# Recognizing a YdhG-like domain with a nanobody

This site on a bacterial YdhG-like domain-containing protein poses a mixed chemical problem. Its strands carry aliphatic and polar side chains side by side, while nearby loops present tryptophans, histidines and charges of both signs. A binder must cover the nonpolar surface without leaving buried polar groups short of partners.

Target sequence: MSKLSEAEQVAAYIAALDHPLKPQVETLRTIIKSAGPLSERIKWNAPSYYYKEDFVTFNLHDKKAIRLIFHHPSIVAVKSDILEGDWKDRRIVYIKNAEEASSKKAELERIIKDWLQIVGG

Starting nanobody: QVQLVESGGGLVQAGGSLRLSCAASGFTFDDYVMAWFRRAPGKEREFVAAIIIISGTTFYTDSVKGRFTISRDHAKNTVSLQMNSLRPEDTAVYYCAANWTGIGPPEERYYDYWGQGTRVTVSA

All structures and effects on binding described here are computed, not measured. Residues are numbered sequentially along each chain, without an antibody numbering scheme.

At the start, the binder's CDR3 lays T101 and I103 against target I69 and its neighbors, while binder R109 and D112 form salt bridges with target D89 and R90. CDR2 rests against target H61. Each variant is compared with its parent, the best design so far.

## The CDR3 turn beside target W44

Predicted affinity following G104M and P106L turns out far lower. Both original residues only graze target W44, and the variant cannot be placed reliably on the target. Glycine and proline may be shaping the turn, but the contacts offer no explanation.

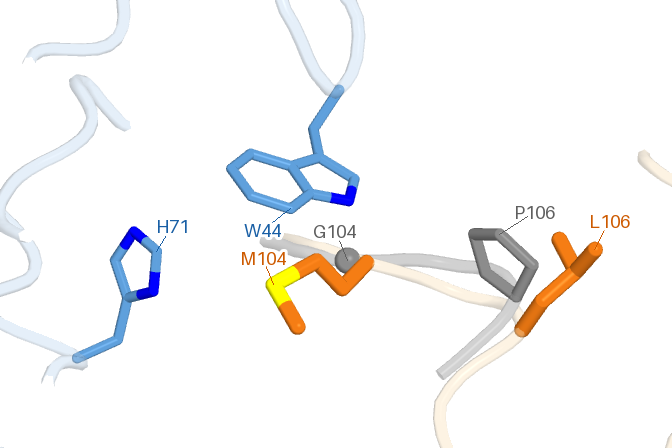
G104M and P106L near target W44 and H71, with old side chains gray, new ones orange and target residues blue. Only one of the repeated predictions is pictured each time, with dashes for its possible hydrogen bonds; a bond that most other predictions lack is treated as absent in the text.

The bottom line on I52V and P106D is improved predicted binding. The smaller V52 still rests against target H61, while D106 accepts a hydrogen bond from target W44, which proline hardly reached. Pairing a carboxylate with the indole NH is a plausible source of the gain, although neither change is tested alone. Both carry forward.

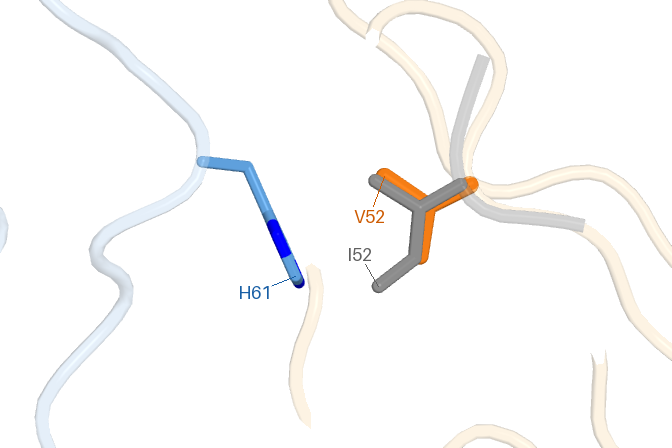
I52V beside target H61.

## The strand surface and its polar rim

At first look, V52I, T101I and I103V seem to hurt modelled binding badly. Each keeps its target partners: H61 for position 52, the patch around I69 and W87 for 101, and W44, T57, I69 and H71 for 103. Elsewhere, binder W100 loses its backbone hydrogen bond to target R67. The larger I101 may displace the loop, but the contacts leave the size of the loss unexplained.

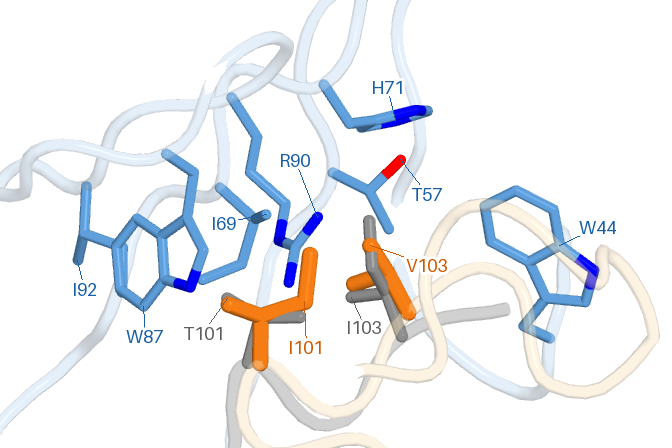
T101I and I103V among target W44, T57, I69, H71, W87, R90 and I92.

With G102H and R109H, computed affinity is greatly diminished versus the parent. H102 gains a hydrogen bond to target N59, but H109 gives up arginine's salt bridge to target D89 and its hydrogen bonds to H71 and R90. Histidine is probably too short and too weakly charged for that role. Binder T101 also loses packing, perhaps because its new neighbor crowds it.

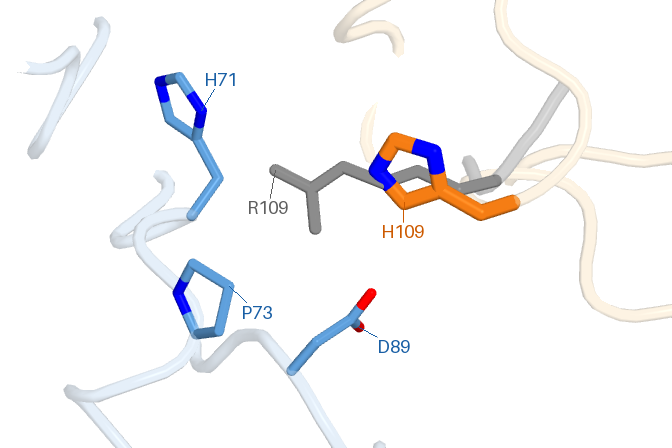
R109H near target H71, P73 and D89.

Predicted affinity after W100V, T101V and Y110F turns out about the same, so the parent stays. V100 still touches target W87 but loses contact with R67. V101 keeps threonine's contacts, including a hydrogen bond to target N59 that needs only the binder's backbone. F110 preserves the ring's packing while giving up tyrosine's hydrogen bond to target H71. Neither hydroxyl appears essential.

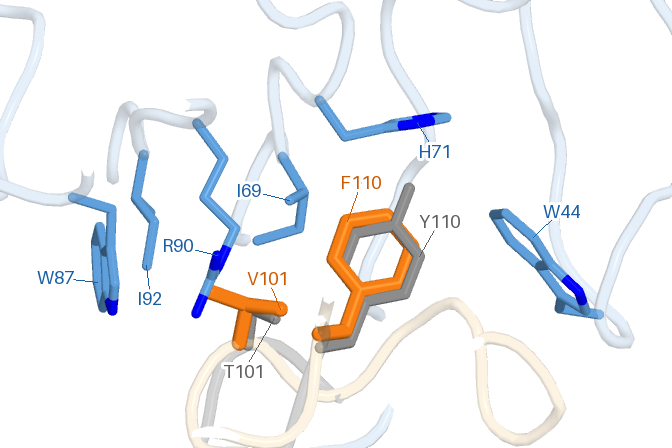
T101V and Y110F among target W44, I69, H71, W87, R90 and I92.

The net result of S55D, T101V and Y110F is better predicted binding. Where serine only brushed target H61, D55 lies against it and forms a hydrogen bond. V101 and F110 behave as before, with valine offering a methyl in place of a hydroxyl to a largely nonpolar patch. The advantage over the previous variant could come from adding D55, retaining W100, or both. All three changes enter the parent.

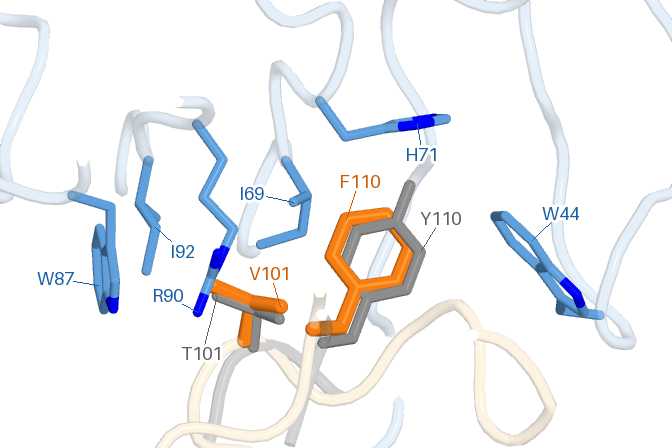
T101V and Y110F, shown with target W44, I69, H71, W87, R90 and I92.

On a first reading, I54L, I103S and R109M seem to weaken modelled binding severely. No dependable complex emerges, so only the old contacts can guide interpretation. Serine would remove much of I103's nonpolar contact around target W44 and I69, and methionine cannot replace the charge facing target D89. The effect of leucine beside target H61 is unknown.

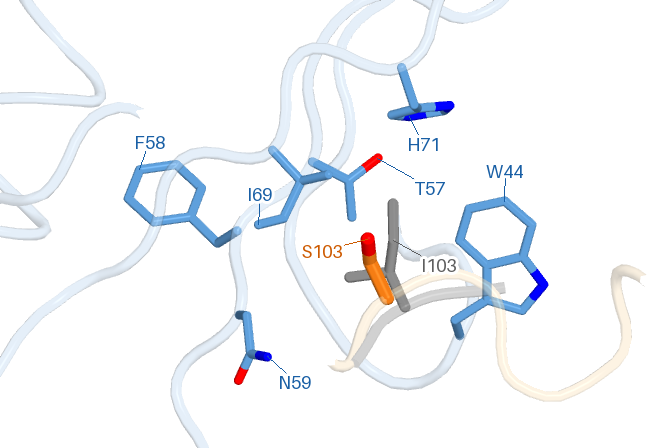
I103S, with the variant laid onto the parent's pose, near target W44, T57, F58, N59, I69 and H71.

G102D, I103L and P105M leave expected affinity far below the parent's. D102 makes a backbone hydrogen bond to target N59, but binder V101 loses its own. L103 keeps most of isoleucine's partners except target N59, and M105 abandons proline's contact with target W44. Together, these shifts suggest that the loop sits differently on the strands.

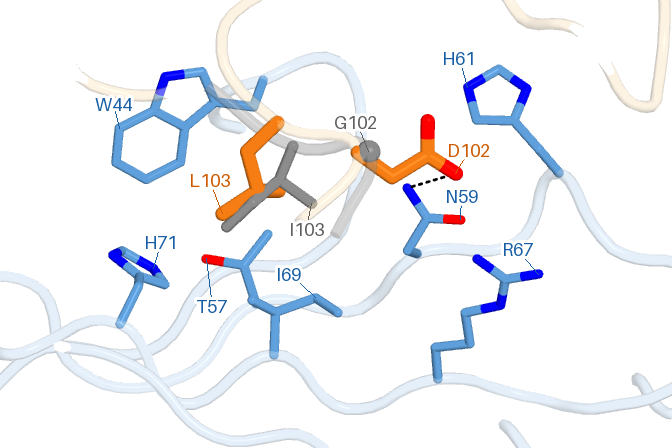
I103L and G102D near target W44, T57, N59, H61, R67, I69 and H71.

## CDR2 at target H61 and CDR3 at target W87 and R90

Computed affinity following I54T, F110M and D112E comes out much lower. T54 largely withdraws from target H61. M110 stays with target R90 but loses the ring's contacts with W44 and H71. E112 keeps the hydrogen bond to target W87 and loses the salt bridge to R90, showing that conserving a charge need not conserve its pairing. Any of these losses could contribute.

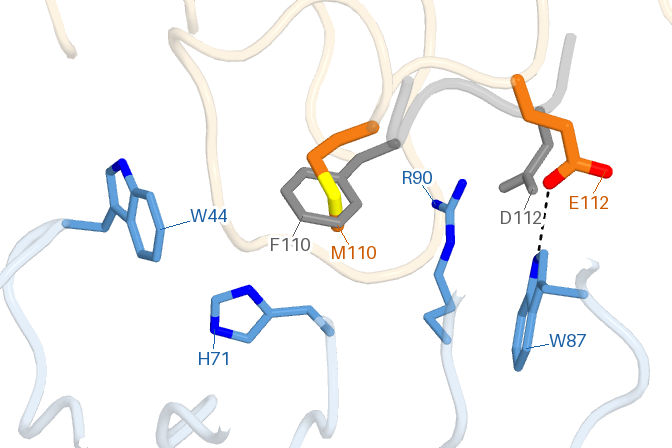
F110M and D112E near target W44, H71, W87 and R90.

The upshot of V52L, F59W and G104Y is much poorer predicted binding. In the parent, V52 meets target H61, while binder F59 and G104 lie at the edge of target W44. All three replacements add bulk, so crowding is plausible, but there is no trustworthy placement of the variant to confirm it.

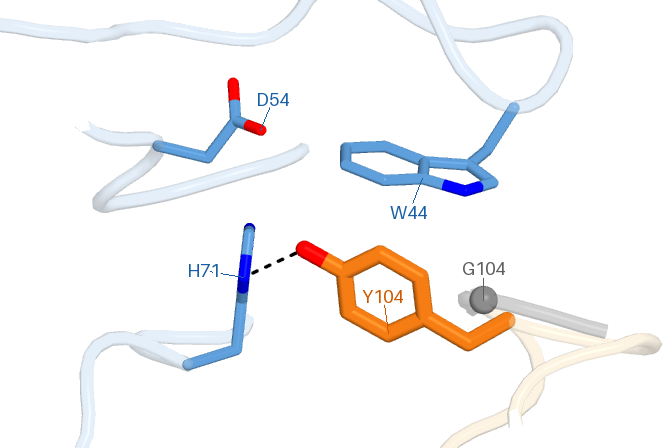
G104Y near target W44, D54 and H71.

At a glance, V52L, I54Y and D112E appear very damaging to modelled binding. L52 and Y54 still contact target H61, and this time E112 retains both the hydrogen bond to target W87 and the salt bridge to R90. The losses lie elsewhere: binder D55 no longer packs against target H61, nor binder V101 against target I92, and binder W100 loses its bond to target R67. The larger side chains may shift the whole interface.

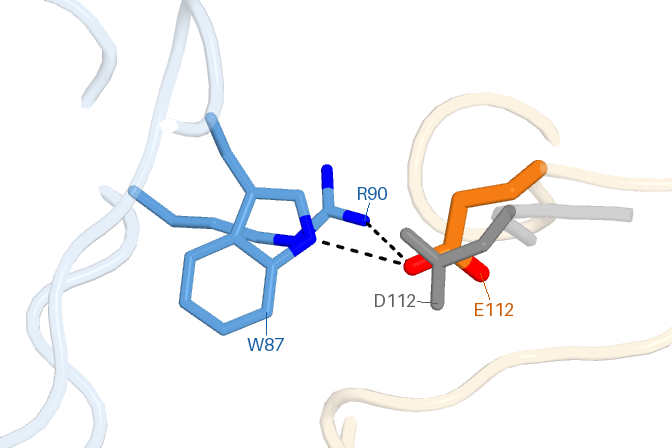
D112E beside target W87 and R90.

With D30S, W100P and I103V, predicted affinity improves over the parent. Position 30, in CDR1, makes no lasting target contact in either form. P100 keeps contact with target W87 but forfeits the backbone bond to R67. V103 releases target H71 while keeping its other partners, and binder F59 settles against target N45.

The contacts alone do not explain the gain, though proline may stiffen the loop in a useful shape. I103V has now appeared in both a loss and a gain, so its companions evidently matter. All three changes carry forward.

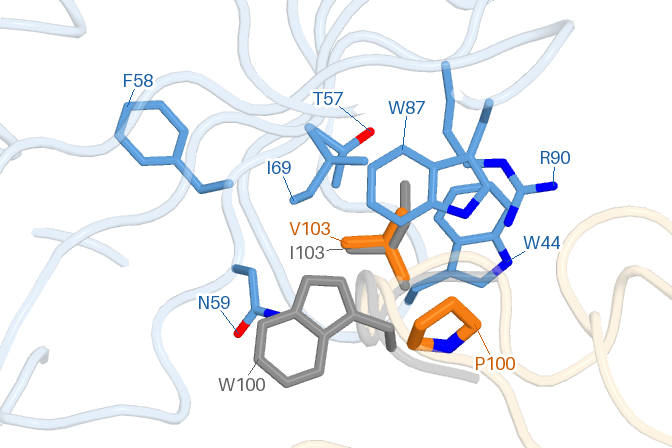
I103V and W100P among target W44, T57, F58, N59, I69, W87 and R90.

## The middle and flanks of CDR3

Expected affinity after G102P, R109K and D112N turns out far lower. P102 meets target N59, while binder V101 loses its backbone bond there. Neither K109 nor N112 keeps its predecessor's salt bridge or hydrogen bonding. Asparagine lacks the charge to pair with target R90, and lysine may lack the reach and broad donor geometry that arginine brings to target D89 and H71.

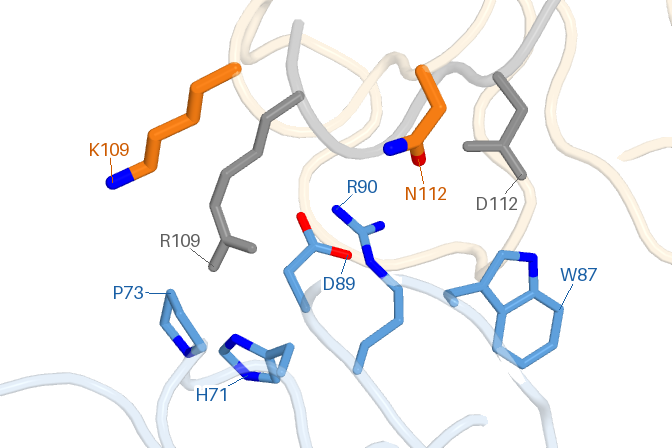
R109K and D112N near target H71, P73, W87, D89 and R90.

The balance for V52S, G102R and F110I is sharply poorer computed binding. The variant finds no convincing position on the target. Possible causes include less nonpolar surface against target H61, a long cation where glycine sat beside target N59, and removal of the ring against target H71 and R90.

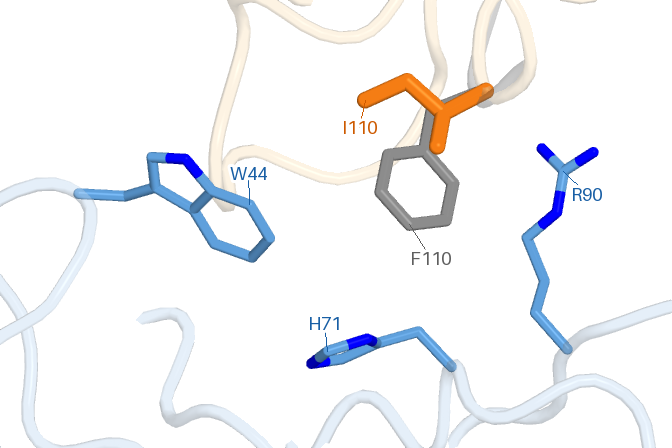
F110I, with the variant laid onto the parent's pose, near target W44, H71 and R90.

On first inspection, I54N, G102S and G104F seem to hurt predicted binding greatly. S102 gains a hydrogen bond to target N59, and F104 reaches target W44 and H71. However, N54 loses isoleucine's packing against target H61 and D62, and binder D106 loses its bond to target W44. The new contacts may come at the cost of a loop shape that the glycines permit.

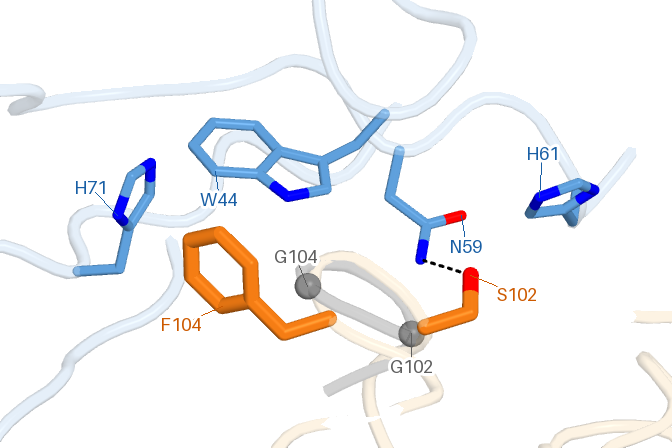
G104F and G102S near target W44, N59, H61 and H71.

T57Y, P100W and D112T leave modelled affinity diminished versus the parent. Binder Y57 keeps contact with target H61 and adds a hydrogen bond to N45, while W100 reaches target I92 as well as W87. T112, however, loses the salt bridge to target R90 and the hydrogen bond to W87. That loss probably outweighs the added aromatic contact.

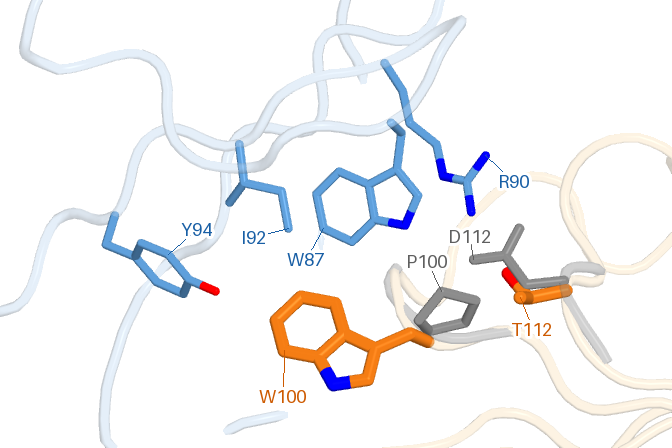
P100W and D112T near target W87, R90, I92 and Y94.

## The whole interface

The best design carries D30S, I52V, S55D, W100P, T101V, I103V, P106D and Y110F. It is predicted to bind far better than the starting nanobody, and its interface is modelled with confidence.

Final nanobody: QVQLVESGGGLVQAGGSLRLSCAASGFTFSDYVMAWFRRAPGKEREFVAAIVIIDGTTFYTDSVKGRFTISRDHAKNTVSLQMNSLRPEDTAVYYCAANPVGVGPDEERFYDYWGQGTRVTVSA

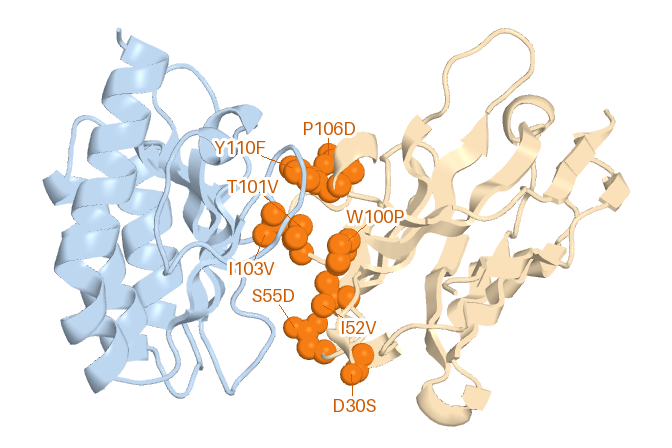
The final complex, with the target pale blue, the binder pale orange and side chains that differ from the start as orange spheres.

The predictions favor compact, branched nonpolar residues at binder positions 101 and 103, covering target I69 and its neighbors, with proline at 100 against target W87. Around this center they favor specific partners: binder D106 for target W44, R109 for target D89, an aromatic ring at 110 for target H71 and R90, and D112 for target W87 and R90. In CDR2, the favored arrangement surrounds target H61 with aliphatic V52 and I54 and hydrogen-bonding D55.

The predictions argue against replacing binder G102, G104, I54, R109 or D112, or removing the ring at 110, since every variant that does so fares worse. These changes always come with others, so their individual costs remain uncertain. Overall, the modelled site favors a compact fit with its salt bridges intact over added bulk.